# Shaping a minibinder against an ArsR family regulator

The starting design is a 66-residue, three-helix minibinder resting on a bacterial ArsR family transcriptional regulator. All structures and binding effects here are model predictions, so experiments could disagree.

Target: MRPDHDPPPERPDGCCNPGMQPRISGELAQALSADLAILGHPIRLQILDMLAQRAGHVCVCDLEAALPVKQPTISHHLKLLREAGLIGVERQGLWAYYFVRSEALESLRERLLQHLSLLR

Starting binder: MSEEEYKRRINQGFEIFYDEHPEEVDEDIEERPEERGVTDESSEEFDEVMMELQEKFHDRIEKIVF

Structure prediction before any mutation:
């Protein structure tokens, strides 16, 4: 017996409701998705955790010693976090010291809290 | 200079180089082959890509730190 002989089942009541709309606009969904993507990597979360523990005094060698990736990979993640505005850097000669930008991280947390509460 | 100190200097130089030339590095990341679900910034494959990029730019990095 072949499934192609049977017509598809009728849709249940409540299916195909064209009046439904998302509560999150397309623009907000894109912005929220970008915010989540910055935090959506385990190495970046661990970097932020380490930087938050010690304001303004974490260098790349400290991160390499603690994290399971090579220094060029750490540099990539630091660049992404810097471009997102979540961290800053101070240089002394060849040494670079990274720190969390507290207001930026607080703003990100507030945006996530505000908008994710709609997904209940 | 010890091998360890040399490697540390090169790593510092790559950080500076990447900050000064982000599009040159990022463009090569985009050019690398990638399979669905296997490209992960925490994977050993991504480490290899980044190490290859450090080697690709080695002479320019060396000039920054030496």

Binder helices 1 and 3 lie against the target helix spanning Gln71 to Arg82, and helix 1 also reaches the target's Leu94 and Trp95. Each mutant is compared with the parent sequence, the best binder so far. Residues belong to the binder unless assigned to the target.

## Around the target's helix

Q: Is p.Glu41Tyr/p.Phe46His/p.Met51Tyr worth making? Glu41 pairs with target Arg44, Phe46 rests on target Thr73 and His76, and Met51 on target Lys70 and Pro72.

A: Probably not; binding is predicted to fall. No reliable pose emerges, perhaps because a salt bridge and two nonpolar contacts change together.

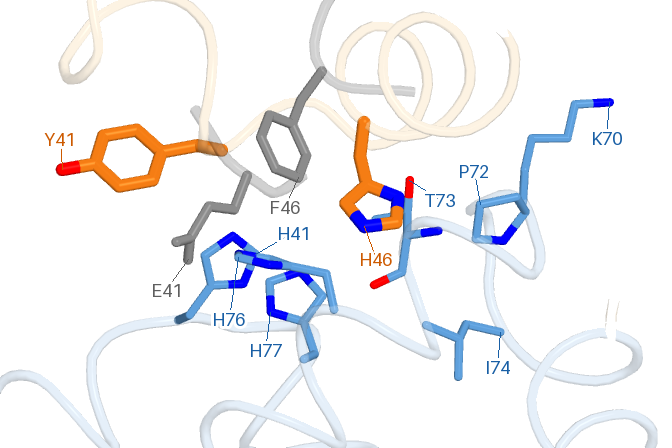
p.Glu41Tyr/p.Phe46His overlaid on the parent's pose near target His41, Thr73 and His76, with old side chains gray, new ones orange and target residues blue. Only one of the repeated predictions is pictured each time, with dashes for its possible hydrogen bonds; some don't hold up in repeat predictions, and the text doesn't count them.

Q: Imagine p.Glu15Gly/p.Tyr18Leu/p.Pro33Leu. Glu15 hydrogen-bonds to target Tyr98, Tyr18 to target His76, and Pro33 makes no steady contact. How would affinity compare?

A: Predicted affinity is higher, and this becomes the parent sequence. Gly15 only grazes the target, Leu18 packs on target Ser75 and Lys79, and Leu33 stays clear. Smaller side chains may let helix 1 settle better, despite the lost hydrogen bonds.

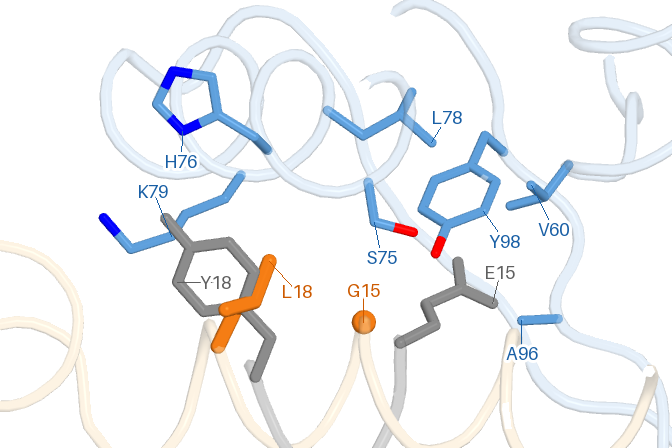
p.Glu15Gly/p.Tyr18Leu near target Ser75, His76, Lys79 and Tyr98.

Q: True or false: p.Asp19Pro/p.Gln54Arg would outperform the parent sequence. Asp19 pairs with target Arg82, and Gln54 brushes target Pro72.

A: False; it is predicted to do far worse, with no trustworthy pose. Proline removes the salt bridge and may distort helix 1.

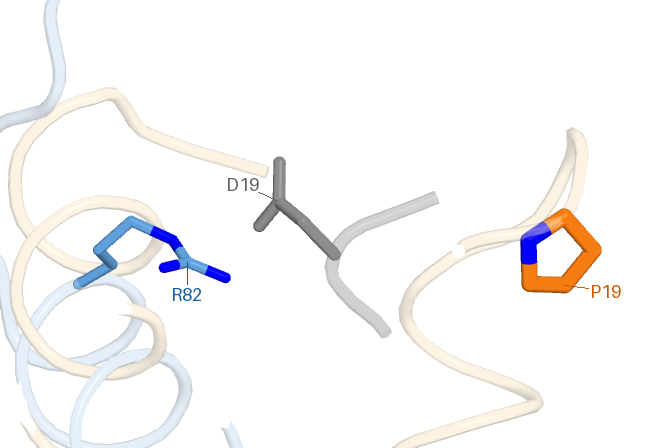
p.Asp19Pro overlaid on the parent's pose beside target Arg82.

Q: Would p.Pro22Ala/p.Met51Lys pay off? Pro22 lightly touches target Lys79 and Glu83, and Met51 grazes target Lys70 and Pro72.

A: Probably not; predicted binding drops steeply and the placement is uncertain. Such light contacts explain little, though Lys51 might repel target Lys70, or Pro22 might shape the start of helix 2.

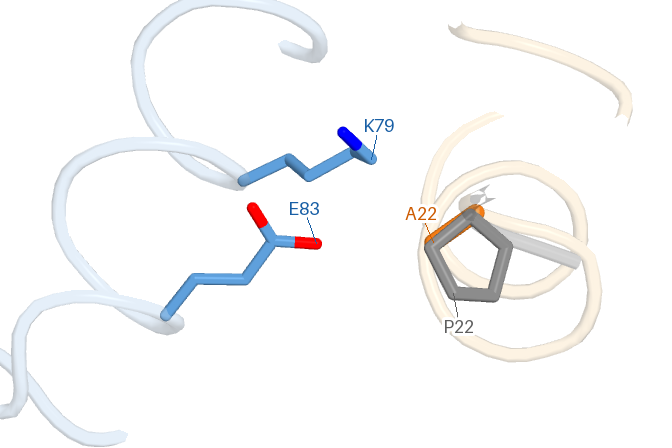
p.Pro22Ala near target Lys79 and Glu83.

Q: Suppose the binder carries p.Glu41Gln/p.Val49Ile. Glu41 pairs with target Arg44 and packs on target His41 and His77; Val49 has no lasting contact. What happens to affinity?

A: It is predicted to rise, and both mutations are kept. Gln41 gives up the salt bridge, keeps a backbone hydrogen bond to target His77 and adds a hydrogen bond to target His76. A neutral amide may suit these histidines, while Ile49, still off the interface, could steady helix 3.

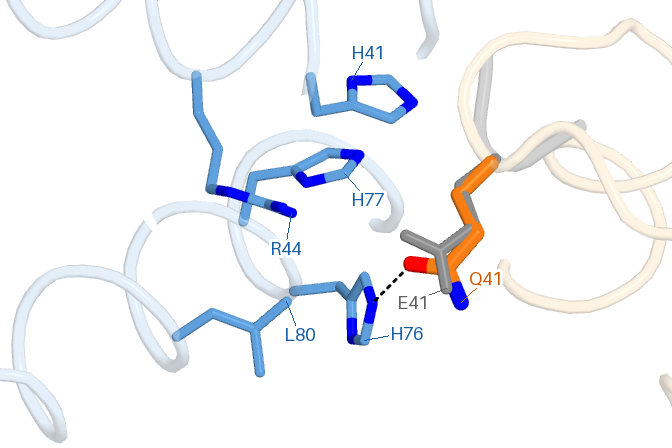
p.Glu41Gln among target His41, Arg44, His76 and His77.

## The faces of binder helices 1 and 3

Q: True or false: p.Gln12Leu/p.Asp47Ile would beat the parent sequence. Gln12 packs on target Trp95 and hydrogen-bonds to the target's Ala96 backbone; Asp47 hydrogen-bonds to the target's Lys70 backbone and Thr73.

A: False; predicted binding is far weaker, without a dependable pose. Neither nonpolar side chain can make those hydrogen bonds, a plausible cause.

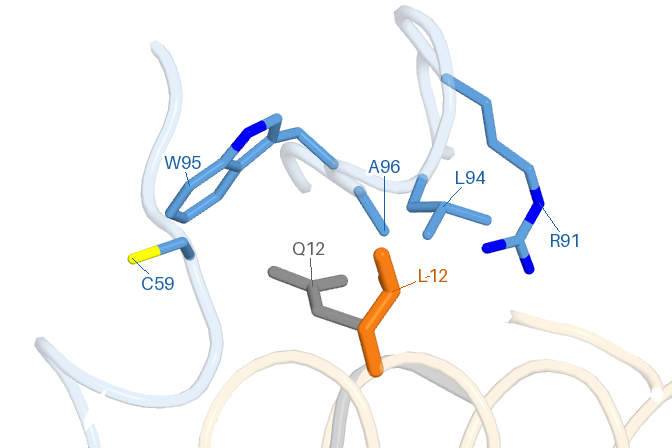
p.Gln12Leu overlaid on the parent's pose near target Trp95 and Ala96.

Q: Is p.Phe14Asn/p.Asp26Gly/p.Asp47Glu worthwhile? Phe14 covers target Pro72, Asp26 pairs with target Lys79, and Asp47 bonds to target Lys70 and Thr73.

A: Probably not; a large loss is predicted, and docking is unresolved. Glu47 keeps the charge but may be too long, while a ring contact and a salt bridge also go.

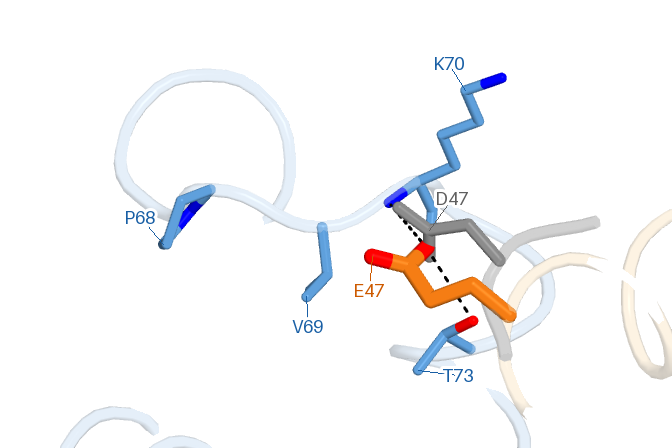
p.Asp47Glu near target Val69, Lys70 and Thr73.

Q: Picture p.Asp19Gln/p.Met50Tyr. Asp19 pairs with target Arg82 and Arg91, and Met50 nestles against target Pro72, Thr73 and His76. Where would affinity land?

A: Far lower, by prediction, with no credible pose. Glutamine lacks the charge for those arginines, and a rigid tyrosine may not fit where methionine bends.

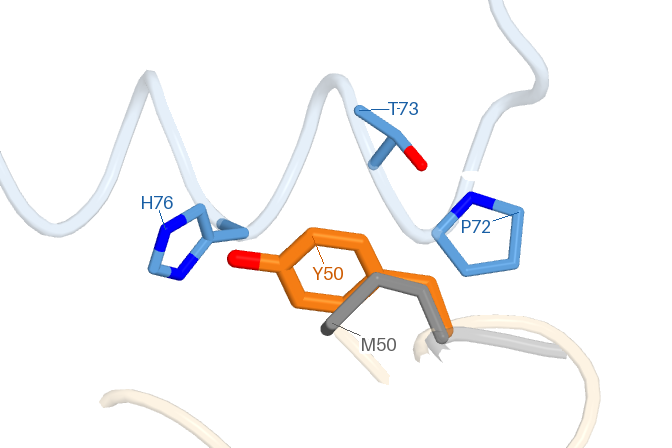
p.Met50Tyr overlaid on the parent's pose against target Pro72, Thr73 and His76.

Q: True or false: p.Arg8Val/p.Phe14Met/p.Asp47Met would bind better. Arg8 lies on target Trp95, Phe14 on target Pro72, and Asp47 bonds to target Lys70 and Thr73.

A: False; it is predicted to fall far short and finds no clear placement. Methionine probably replaces neither the flat ring nor the aspartate's hydrogen bonds.

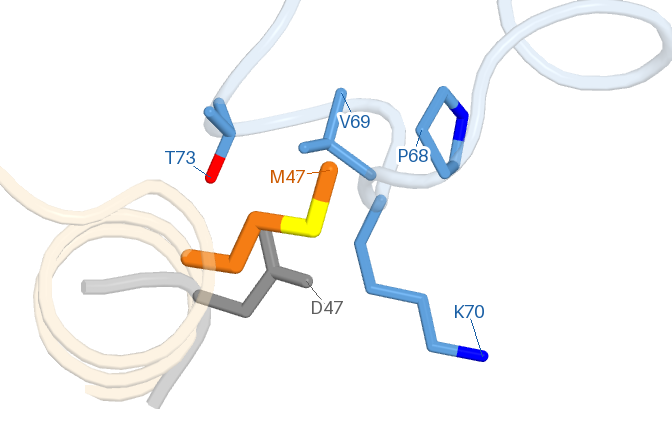
p.Asp47Met overlaid on the parent's pose near target Lys70 and Thr73.

Q: Is there value in p.Phe14Ser/p.Leu18Val/p.Ser42Arg? These residues pack on target Pro72, Ser75 and Ile43, respectively.

A: Probably not; modelled binding falls sharply, leaving the pose in doubt. Shrinking two helix 1 side chains may leave gaps, and Arg42 could crowd the loop contact.

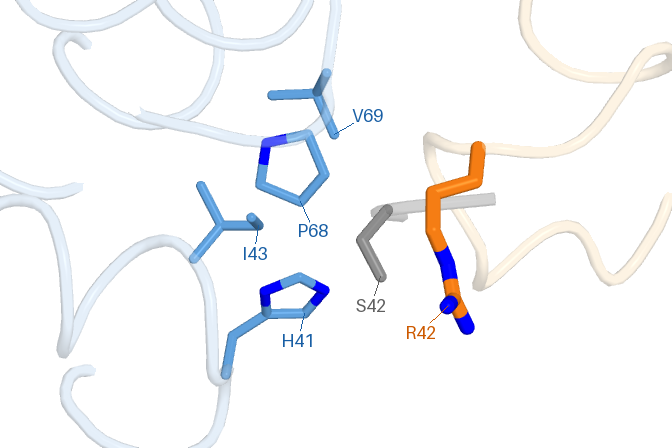
p.Ser42Arg overlaid on the parent's pose near target His41 and Ile43.

Q: Consider p.Leu18Met/p.Asp26Asn/p.Asp47Thr. Leu18 touches target Ser75, Asp26 pairs with target Lys79, and Asp47 bonds to target Lys70 and Thr73. How does affinity compare?

A: It is predicted to be much lower, with no settled pose. Removing two acids beside target lysines may cost more than neutral polar groups can recover.

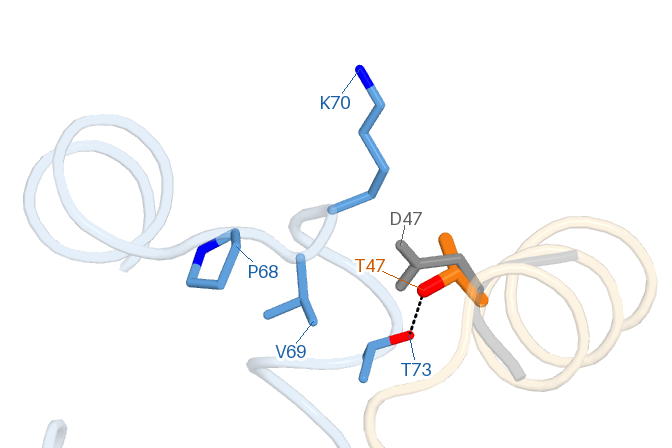
p.Asp47Thr near target Lys70 and Thr73.

Q: True or false: p.Gln41Asn/p.Phe46Asn/p.Asp47Tyr would improve binding. Gln41 bonds to target His76 and His77, Phe46 covers target Thr73 and His76, and Asp47 grips target Lys70 and Thr73.

A: False; the prediction is far poorer and the pose unreliable. The asparagines may be too short, and tyrosine too bulky for the aspartate's niche.

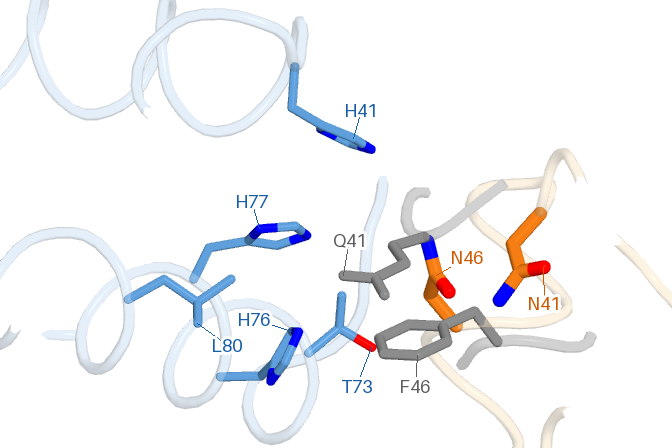
p.Gln41Asn/p.Phe46Asn overlaid on the parent's pose near target Thr73, His76 and His77.

Q: Is p.Asp47Gln/p.Gln54Phe worth a try? Asp47 bonds to target Lys70 and Thr73, while Gln54 skims target Pro72.

A: Probably not; much weaker binding is expected, with no convincing arrangement. Gln47 is longer and uncharged, which may spoil the bonding geometry, though Phe54 could also interfere.

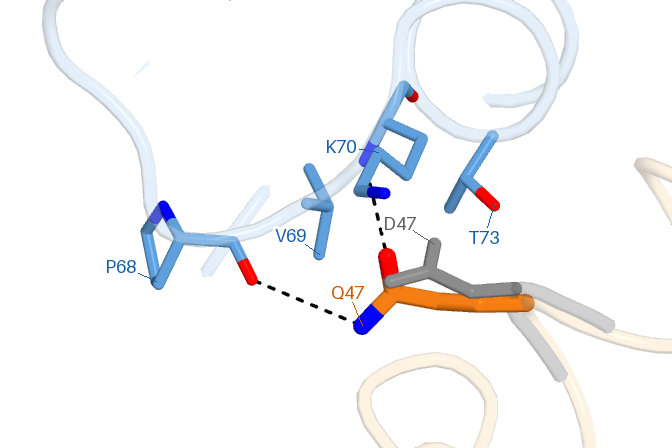
p.Asp47Gln near target Val69, Lys70 and Thr73.

Q: Imagine p.Phe46Ile/p.Asp47Thr. Phe46 covers target Thr73 and His76, and Asp47 bonds to target Lys70 and Thr73. How would affinity change?

A: It is predicted to plunge, again without a firm pose. Both replacements branch near the backbone, which may strain helix 3 while sacrificing the ring and the charge.

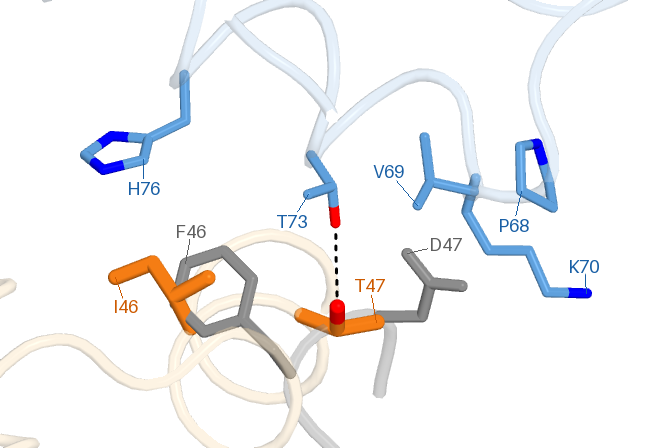
p.Phe46Ile/p.Asp47Thr near target Lys70, Thr73 and His76.

## Beside the target's Leu94 and Trp95

Q: True or false: p.Arg8Ala/p.Glu30Arg would outperform the parent sequence. Arg8 leans on target Trp95, and Glu30 has no steady partner.

A: True, by prediction, and both mutations carry forward. Ala8 still packs on target Trp95, suggesting that a long side chain is unnecessary. Arg30 makes no steady contact and Met51 leaves target Pro72, so contacts alone do not explain the gain.

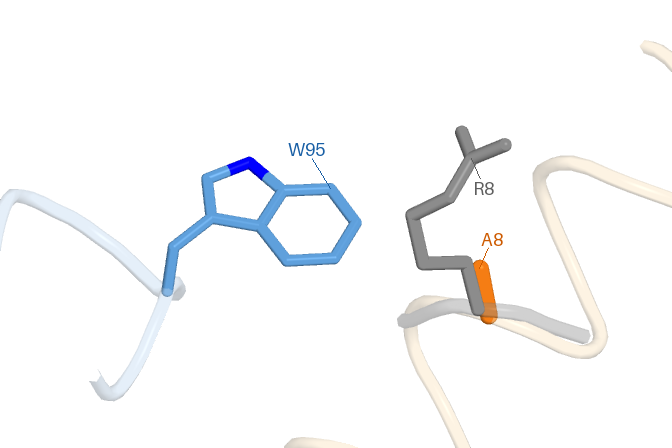
p.Arg8Ala beside target Trp95.

Q: Would p.Gln12Met/p.Asp26Gln be worth it? Gln12 packs on target Trp95 and bonds to the target's Ala96 backbone; Asp26 pairs with target Lys79 but sits near target Glu83.

A: Probably not; predicted binding falls a long way. Met12 shifts onto target Arg91 and Leu94, Gln26 loses contact, and Asp19 releases target Arg91. Extra packing elsewhere apparently cannot replace the lost polar links.

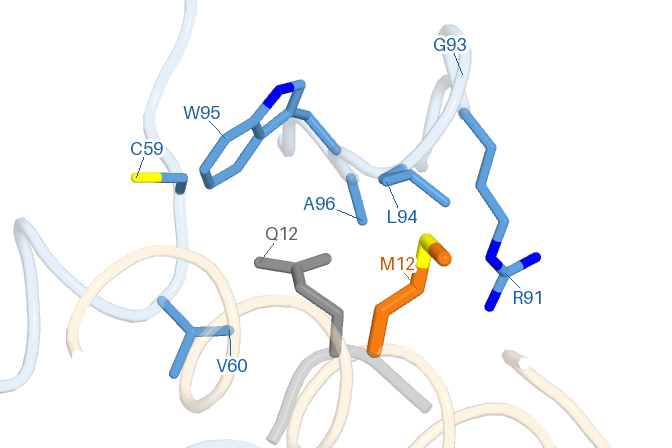
p.Gln12Met near target Arg91, Leu94, Trp95 and Ala96.

Q: Suppose the mutant is p.Gln12Glu/p.Glu31Arg/p.His58Asn. Gln12 engages target Trp95 and Ala96, while the other two have no steady contacts. How does affinity compare?

A: Higher affinity is predicted, making this the parent sequence. Glu12 keeps the Ala96 backbone bond and packs on target Leu94 and Trp95; Arg31 and Asn58 stay clear. Arg9 gains target Trp95 and Asp40 bonds to target His41, although Asp19 loses target Arg91 and Gln41 its bond to target His76. A snugger fit of helix 1 may contribute.

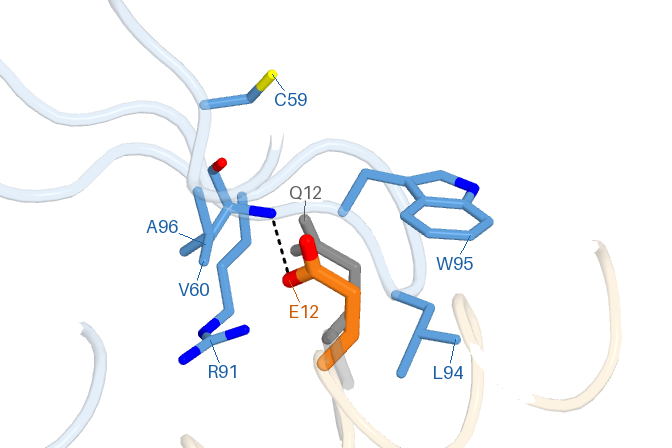
p.Gln12Glu near target Leu94, Trp95 and Ala96.

Q: True or false: p.Ala8Arg/p.Glu12Met/p.Leu18Tyr would bind more tightly. Ala8 touches target Trp95, Glu12 engages target Leu94, Trp95 and Ala96, and Leu18 packs on target Ser75 and Lys79.

A: False; it is predicted to be far weaker. Arg8 and Met12 keep their packing, and Tyr18 bonds to target His76. However, the backbone bond to target Ala96 disappears, as in the earlier Met12 mutant, and may matter more than the contacts gained.

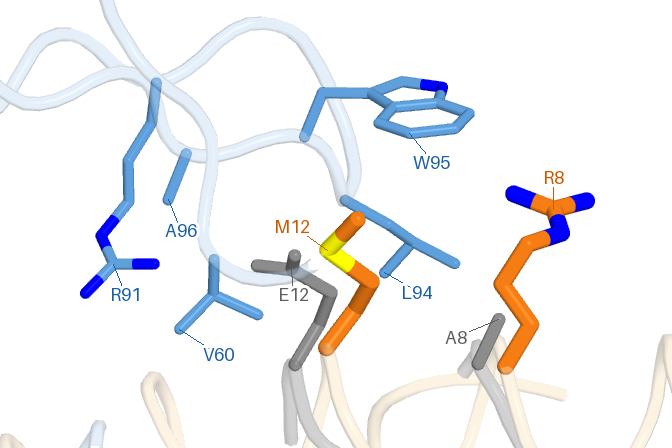
p.Ala8Arg/p.Glu12Met near target Leu94, Trp95 and Ala96.

## The whole interface

The best design is the mutant that introduced p.Gln12Glu/p.Glu31Arg/p.His58Asn. It also carries p.Arg8Ala/p.Glu15Gly/p.Tyr18Leu/p.Glu30Arg/p.Pro33Leu/p.Glu41Gln/p.Val49Ile. Its interface is confidently modelled, and its predicted binding is far better than the starting design's.

Final binder: MSEEEYKARINEGFGIFLDEHPEEVDEDIRRRLEERGVTDQSSEEFDEIMMELQEKFNDRIEKIVF

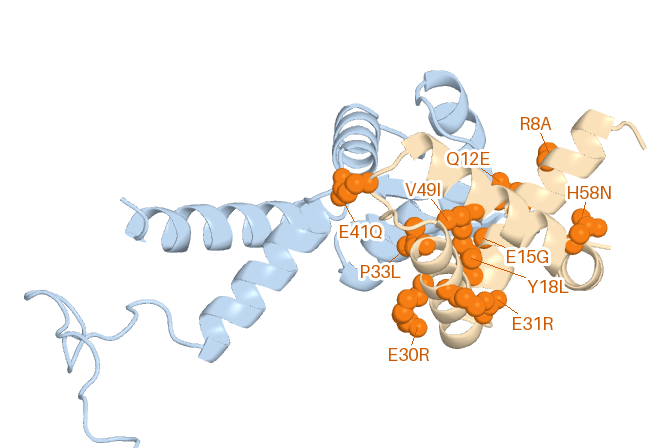
The final complex, with the target pale blue, the binder pale orange and side chains that differ from the start as orange spheres.

Every mutant combines mutations, so individual preferences remain inferences. The predictions favor short acids at binder positions 19 and 26, facing target Arg82 and Lys79, and at position 47, bonding to the target's Lys70 backbone and Thr73. Every mutant that replaces one of these aspartates fares far worse.

They also favor aromatic Phe14 and Phe46, with flexible Met50 and Met51, over the target's Lys70 to His76 stretch. Position 12 appears to need a hydrogen-bonding side chain, such as glutamate or glutamine, for the target's Ala96 backbone. Small residues at 8 and 15, leucine at 18 and glutamine at 41 all accompany predicted gains.

The changes to avoid are those that neutralize or lengthen the aspartates, remove the phenylalanine rings, or trade position 12's hydrogen bond for nonpolar packing.